# Side-chain substitutions at the interface of a nanobody and a TPR-like protein

The starting design was a 114-residue nanobody modelled against a TPR-like protein from Gloeophyllaceae.

Target sequence, possibly a single domain: MSKAETGEAERIERERKTGLAAYKNKDFKAAIRHLEKARKVSPDDISILVALGGAYLHIKDYQKSVDACEKVVRLCEGRPEGNTPAAEALATLSHAYFKLGDAPRALKCYRRSLAKYHGDIFSKLDKSKLPSKS

Starting nanobody: DVQLQESGGGLVQAGGSLRLSCAASGSISSFPLVGWWRQAPGKEREFVARIIFNEEITLADSVKGRFTISIDSAENTLALQMNRLKPEDTAVYYCFAKDFEEYWGQGTQVTVSS

Predicted structure:
Amino acid sequence: MSKAETGEAERIERERKTGLAAYKNKDFKAAIRHLEKARKVSPDDISILVALGGAYLHIKDYQKSVDACEKVVRLCEGRPEGNTPAAEALATLSHAYFKLGDAPRALKCYRRSLAKYHGDIFSKLDKSKLPSKS
Amino acid sequence: DVQLQESGGGLVQAGGSLRLSCAASGSISSFPLVGWWRQAPGKEREFVARIIFNEEITLADSVKGRFTISIDSAENTLALQMNRLKPEDTAVYYCFAKDFEEYWGQGTQVTVSS
Repeated sequence: MSKAETGEAERIERERKTGLAAYKNKDFKAAIRHLEKARKVSPDDISILVALGGAYLHIKDYQKSVDACEKVVRLCEGRPEGNTPAAEALATLSHAYFKLGDAPRALKCYRRSLAKYHGDIFSKLDKSKLPSKS
Repeated sequence: DVQLQESGGGLVQAGGSLRLSCAASGSISSFPLVGWWRQAPGKEREFVARIIFNEEITLADSVKGRFTISIDSAENTLALQMNRLKPEDTAVYYCFAKDFEEYWGQGTQVTVSS
């Protein structure tokens, strides 16, 4: 590899890491900015696409959320190791389709997510958010 | 920021009925998941009922046939109709809504005496 190709690969990996960290910190606009740059070079990276799907959902760009997550589902099809990211993408799709007014498709994606996962994606509760008993 | 407020709790004799309501500061029908959980003294919080995507209703086995969950679009409330109440239904009942974040009400006490 040339020095220029090595430098570009390192820059793209920094964009990927920065974007994923921004997503984890709920800075969704920054996440999109960095992850879209990384996606240009790594268009089939599952982690990038899952994070983009979630980030677009949070900023209410539901169609771009659908586009990213549908690609995750396609890339994971037929692969047992792809079940976890596919289930996450389907959960995001269910939310995005619901916001787009397509409740039947939202429910279908939700049921597909459950089929890849043992347990209800909506049943877990963050105990730290429970109100104190007065 | 979503705020949920329960009402309709109280003391009732076994076999009686209560209707709980949950008012939301935003549109209740805009949440992918809305529901009711309860917590009895000294016990873990438990699922009671939920509506997913305004279409799919799930009830806990312990309340099937006795409780009904619904959204009242005109009042913008989530309701729990509780019939044939038993002493074991005694708990604080919490309204719950989820999109990205989980939102809980403060709870309303339901006490069923024998």

All structures and binding outcomes described here were computed, with no experimental measurement behind them. Numbering is sequential along each chain and follows no antibody scheme.

The nanobody's loops rested on a largely helical surface. In CDR2, Phe53 lay among the target's Ser94, Phe98, Ala106, Leu107, Tyr110 and Phe122. Pro32 of CDR1 met target His95 and Phe98, while Phe100 of CDR3 met target Leu57, His58 and His95. The framework residues Arg45 and Trp104 leaned against a target loop around Leu130.

## 1. N54K

N54K left predicted affinity essentially unchanged. Asparagine and lysine at this CDR2 position both rested against target Phe98, and the added charge found no partner. The starting design remained the running best.

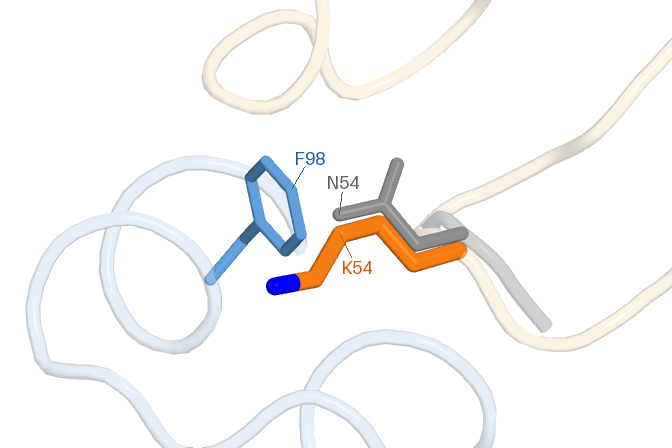
N54K beside target Phe98, with the old side chain gray, the new one orange and target residues blue. Dashes in these pictures mark polar contacts in a single prediction; the text counts only contacts that most of the models share.

## 2. I52W

Checked in silico, I52W looked like a downgrade and was dropped. Ile52 of CDR2 had touched target Tyr110 and Phe122. Tryptophan kept Tyr110 but traded Phe122 for Leu125 and a hydrogen bond to Asp126. Binder Phe53 also lost target Phe122, and binder Trp37 lost target Leu125, suggesting that the bulky indole disturbed its neighbours.

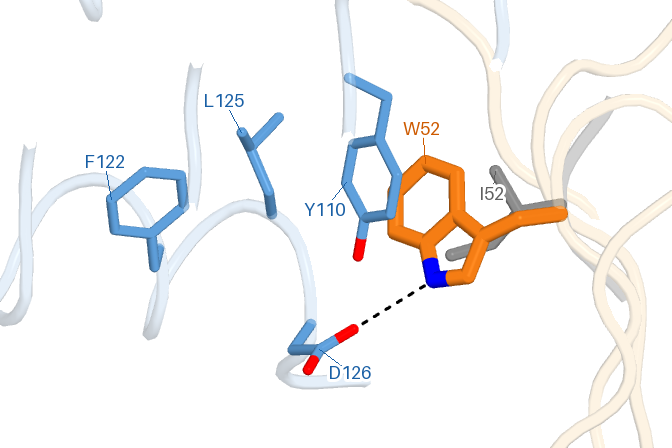
I52W with target Tyr110, Phe122, Leu125 and Asp126.

## 3. I52H

Between I52H and the running best, predicted binding favored the running best by a wide margin. The mutant could not be placed reliably, so its contacts were unknown. A polar imidazole was plausibly a poor replacement for an aliphatic group against target Tyr110 and Phe122.

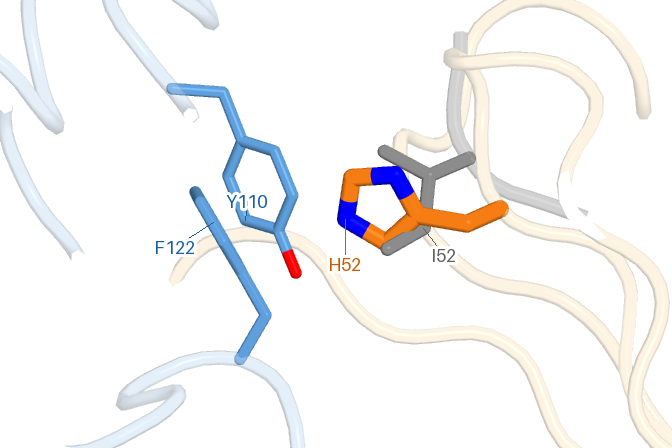
The site of I52H, with target Tyr110 and Phe122.

## 4. F100L

With F100L, the nanobody ranked higher in predicted binding and became the running best. Leucine kept this CDR3 position's contacts with target Leu57, His58 and His95, so an aromatic ring appeared unnecessary. Elsewhere, binder Pro32 gained target Phe122, and binder Arg45 reached target Pro131, hydrogen bonding to its backbone. The smaller side chain may have let the nanobody settle more closely.

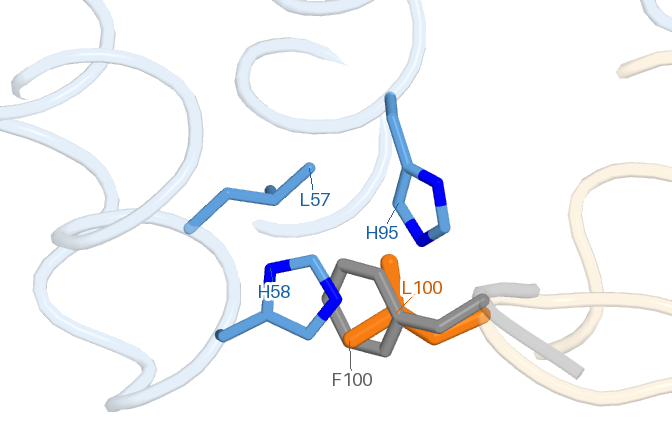
F100L with target Leu57, His58 and His95.

## 5. S30Y

S30Y lowered predicted affinity and was not kept. This CDR1 position retained its backbone hydrogen bond to target Lys99, and the new ring lay against that lysine. However, the contacts that binder Pro32 and Arg45 had just gained disappeared, which may have outweighed the local addition.

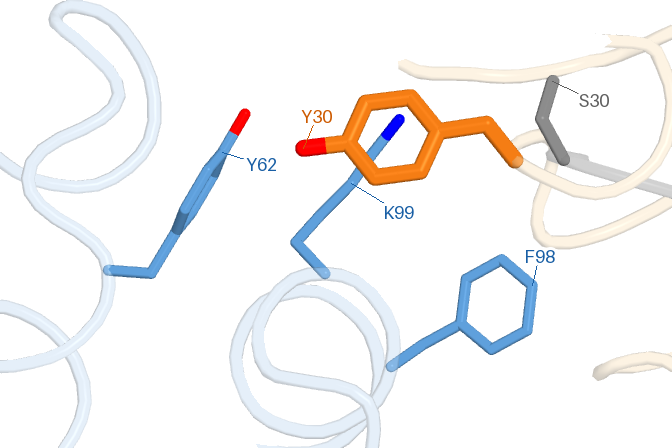
S30Y with target Tyr62, Phe98 and Lys99.

## 6. P32I

In the calculation, P32I looked neutral, and proline stayed. Isoleucine, also nonpolar, covered the same target residues from CDR1: His95, Phe98 and Phe122. Binder Arg45 lost its hydrogen bond to target Pro131, and binder Glu102 lost target Leu125 and Asp126, at no evident cost.

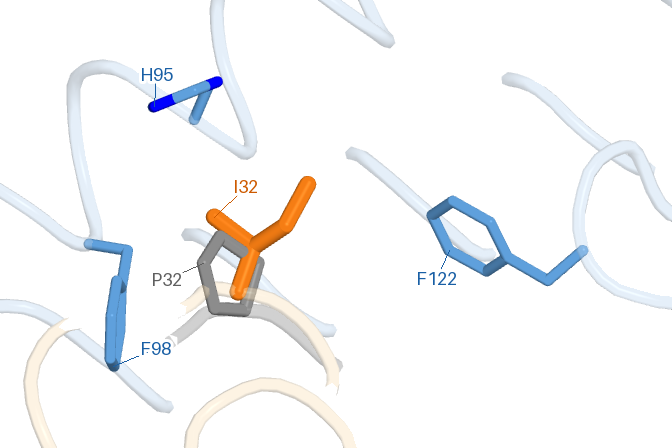
P32I with target His95, Phe98 and Phe122.

## 7. N54R

N54R against the running best was a tie in predicted binding, so asparagine remained. Arginine, like asparagine and lysine, simply lay against target Phe98. This contact seemed indifferent to extra length or positive charge.

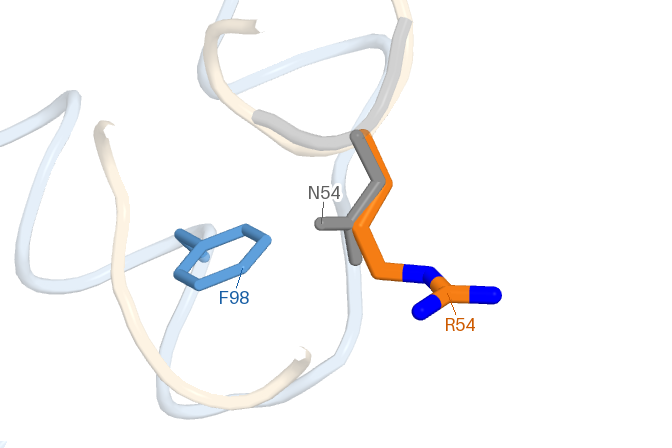
N54R beside target Phe98.

## 8. F31H

With F31H, the nanobody was predicted to rank alongside the running best and did not replace it. Either ring at this CDR1 position only grazed target Phe98, which probably explained the tolerance. Binder Arg45 parted from target Pro131, and binder Arg50 lost a hydrogen bond to target Tyr110, without apparent penalty.

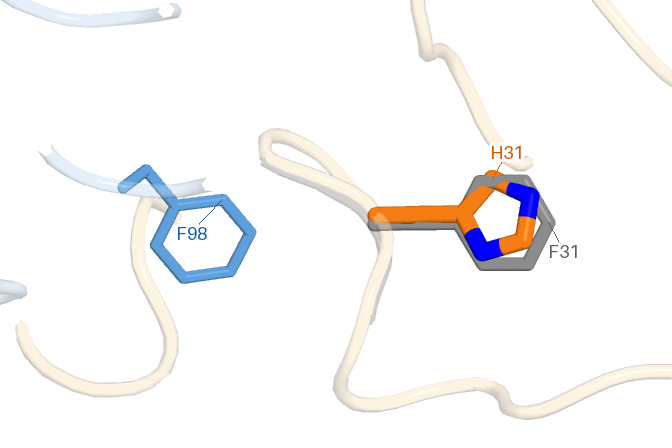
F31H beside target Phe98.

## 9. F53S

F53S sharply lowered predicted affinity and was discarded. The CDR2 phenylalanine had filled a mostly hydrophobic patch that included target Phe98, Leu107, Tyr110 and Phe122. With serine, no dependable binding arrangement emerged. A small hydroxyl side chain presumably could not cover that surface, implicating the ring as an anchor.

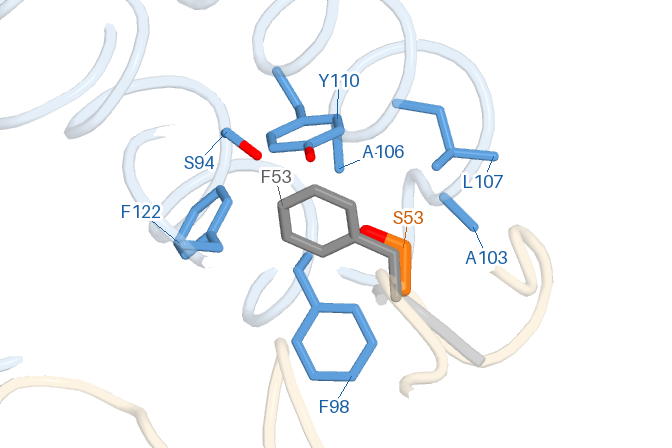
The site of F53S, with target residues including Phe98, Leu107, Tyr110 and Phe122.

## 10. K98W

Assessed computationally, K98W looked like an upgrade, and it joined F100L in the running best. The CDR3 lysine had only brushed target Ile121, Phe122 and Lys124, whereas tryptophan pressed against target His95, Phe122 and Leu125. A broad ring probably suited this largely nonpolar surface better than a flexible cation near another lysine. Among the accompanying shifts, binder Arg50 exchanged its hydrogen bond to target Tyr110 for a salt bridge with Asp126, and binder Glu55 reached target Leu107.

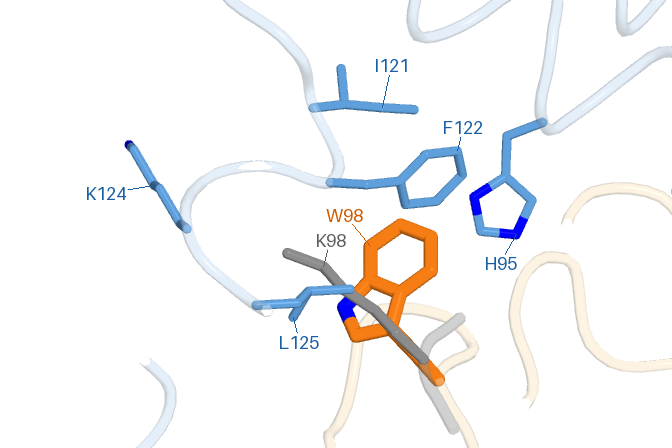
K98W with target His95, Ile121, Phe122, Lys124 and Leu125.

## 11. P32I

When P32I was compared with the running best, now F100L+K98W, the predicted advantage lay with the running best. Isoleucine kept target His95 and Phe98 and added Phe122. Target His95, however, gained binder Phe53 while losing its hydrogen bond to binder Asp99 and its contact with binder Leu100. The substitution may therefore have unsettled CDR3 around this histidine.

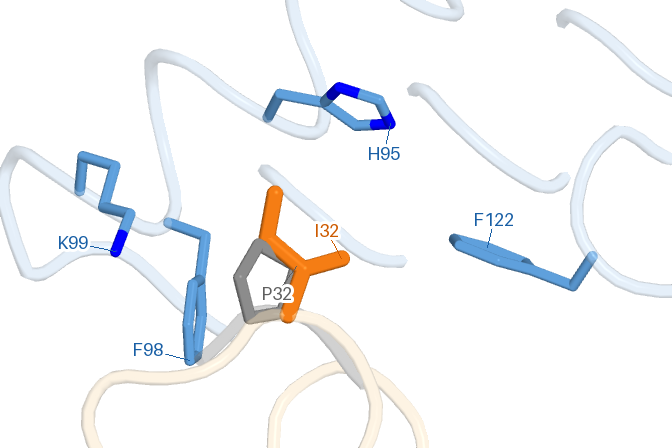
P32I with target His95, Phe98, Lys99 and Phe122.

## 12. I52L

With I52L, expected binding was level with the running best, and isoleucine was retained. Leucine held target Tyr110 and Phe122 but gave up Leu107. Taken with the tryptophan and histidine mutants, this suggested a preference for a medium-sized aliphatic side chain.

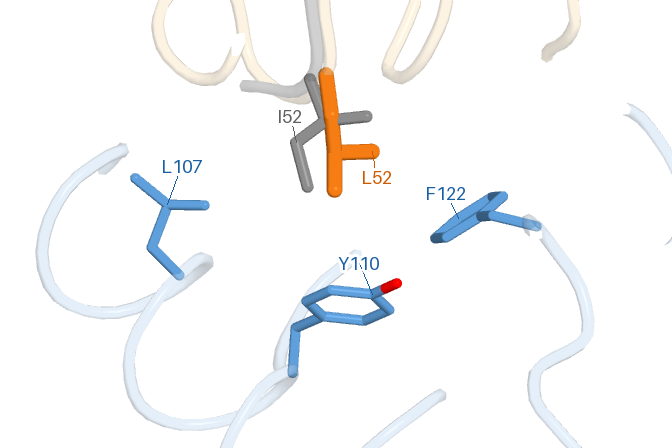
I52L with target Leu107, Tyr110 and Phe122.

## 13. E56I

E56I raised predicted affinity, making F100L+K98W+E56I the running best. The CDR2 glutamate had touched target Leu107 and formed a salt bridge with Arg111. Isoleucine gave up that bridge and lay against Leu107 and Tyr110. Since water competes for exposed charges, nonpolar contact may have been worth more here. Binder Trp104 also gained contact and a backbone hydrogen bond with target Lys129, although binder Ile52 and Phe53 lost target Tyr110 and Ala106, respectively.

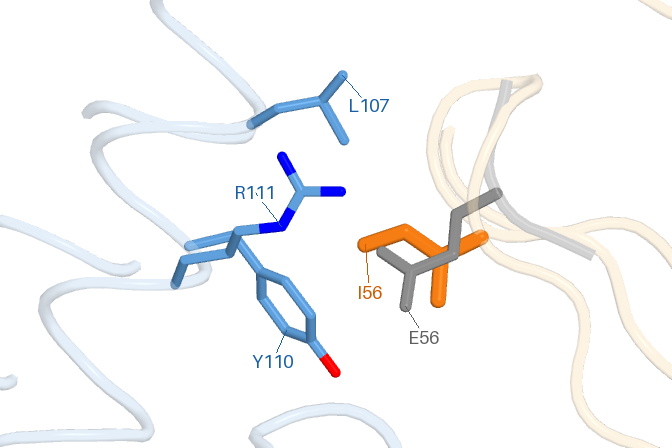
E56I with target Leu107, Tyr110 and Arg111.

## 14. E102K

In silico, E102K made no appreciable difference and was not carried forward. Both side chains at this CDR3 position hydrogen bonded to target Ser128, whose hydroxyl can partner either charge. Lysine added packing against that serine, and binder Leu33 reached target Leu125, without evident benefit.

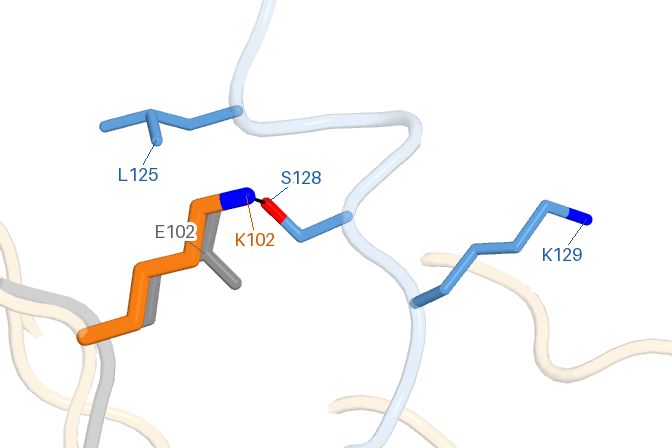
E102K with target Leu125, Ser128 and Lys129.

## 15. W98V

Set against W98V, the running best held the advantage in modelled binding. Tryptophan had spanned target His95, Phe122 and Leu125, whereas valine scarcely reached Leu125. New contacts from binder Trp37 and Ile52 did not compensate. The position apparently needed size as well as hydrophobicity.

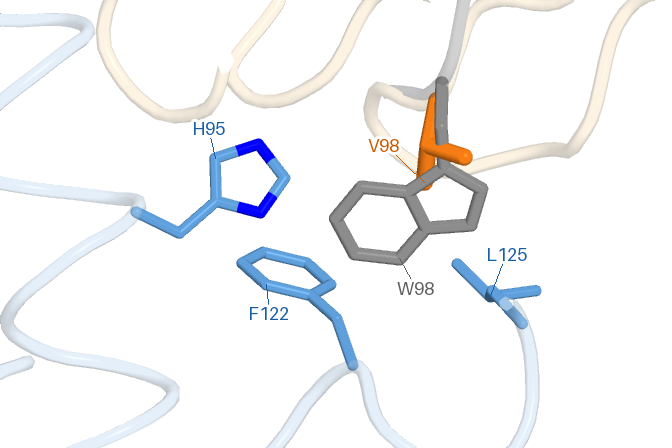
W98V with target His95, Phe122 and Leu125.

## 16. D99N

With D99N, the nanobody fell below the running best in predicted binding. The CDR3 aspartate had made a hydrogen bond to target His95 and a salt bridge with target Lys99. Asparagine, similar in shape but neutral, kept only the hydrogen bond, pointing to the charge as the useful feature.

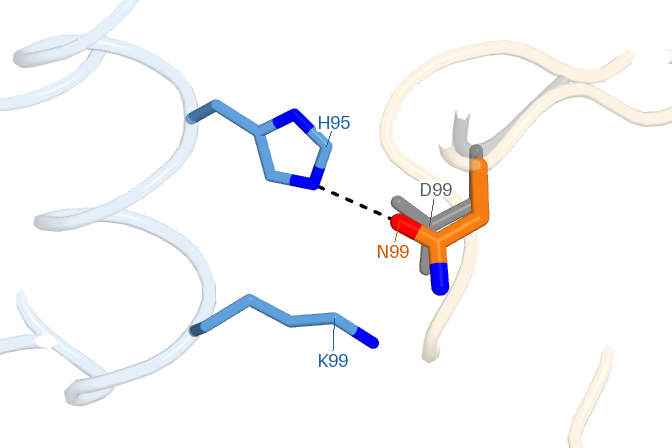
D99N with target His95 and Lys99.

## 17. D99Y

D99Y greatly reduced predicted affinity, and aspartate stayed. No trustworthy placement was obtained from which to read contacts. Tyrosine removed the charge that had paired with target Lys99, and its bulk may explain why it fared worse than asparagine.

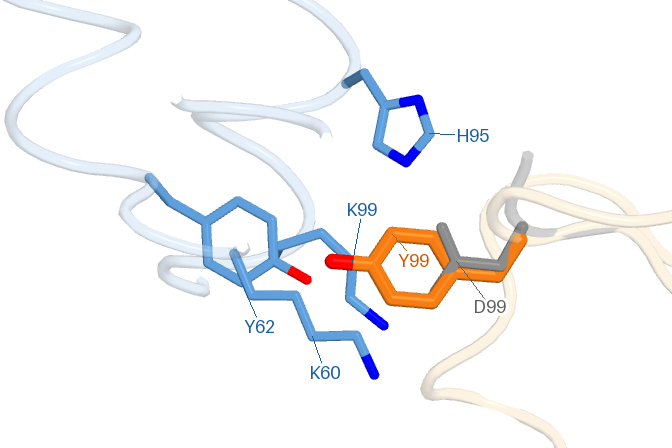
D99Y laid onto the earlier design's pose, with target Lys60, Tyr62, His95 and Lys99.

## 18. P32I

Modelled on F100L+K98W+E56I, P32I looked like a severe downgrade and was rejected. Isoleucine kept proline's contacts with target His95, Phe98 and Phe122. Binder Glu55 lost target Leu107, and binder Trp104 lost its hydrogen bond to target Lys129, but these changes hardly explained so large a drop. Proline's rigidity may have mattered more as the surrounding interface changed.

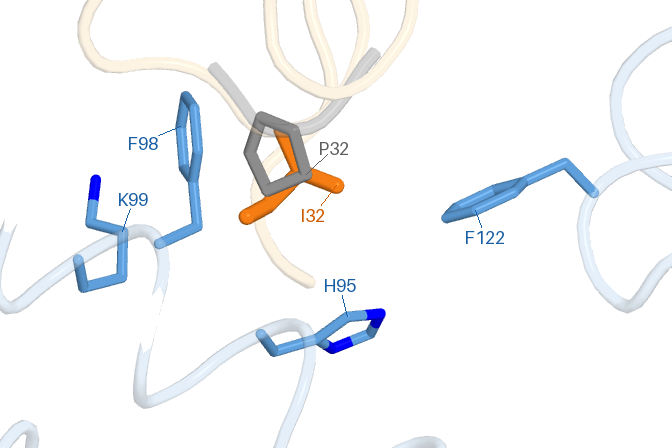
P32I beside target His95, Phe98, Lys99 and Phe122.

## The final design and what the predictions favor

The best design overall was F100L+K98W+E56I, predicted to bind far better than the start through a confidently modelled interface.

Final sequence: DVQLQESGGGLVQAGGSLRLSCAASGSISSFPLVGWWRQAPGKEREFVARIIFNEIITLADSVKGRFTISIDSAENTLALQMNRLKPEDTAVYYCFAWDLEEYWGQGTQVTVSS

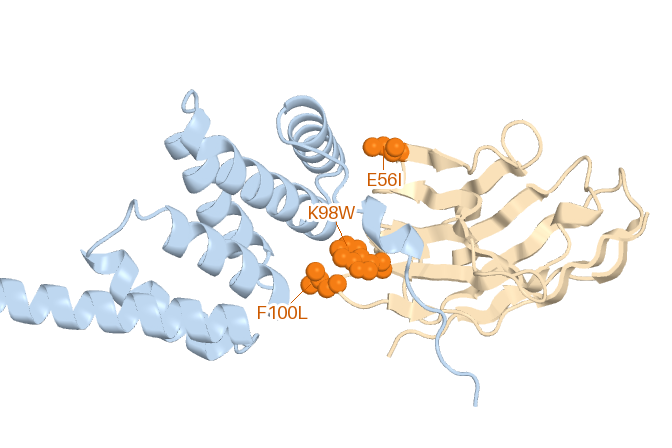
The final complex, with the target pale blue, the binder pale orange and the side chains of F100L+K98W+E56I as orange spheres.

The predictions favor a binder that covers the target's nonpolar surface around Phe98, Leu107, Tyr110, Phe122 and Leu125. On the nanobody, this means large aromatics at 53 and 98 and medium aliphatic side chains at 52, 56 and 100. They also favor proline at 32 and a negative charge at 99, facing target Lys99. Binder Arg45 and Trp104 hold the target loop around Ser128 to Pro131, though neither was varied, while binder positions 31, 54 and 102 tolerated the substitutions tried.

The predictions disfavor tyrosine at binder position 30, rings at 52, small side chains at 53 or 98, and loss of the charge at 99. They also caution against assuming that a neutral substitution will stay neutral, since P32I became more costly as the design improved.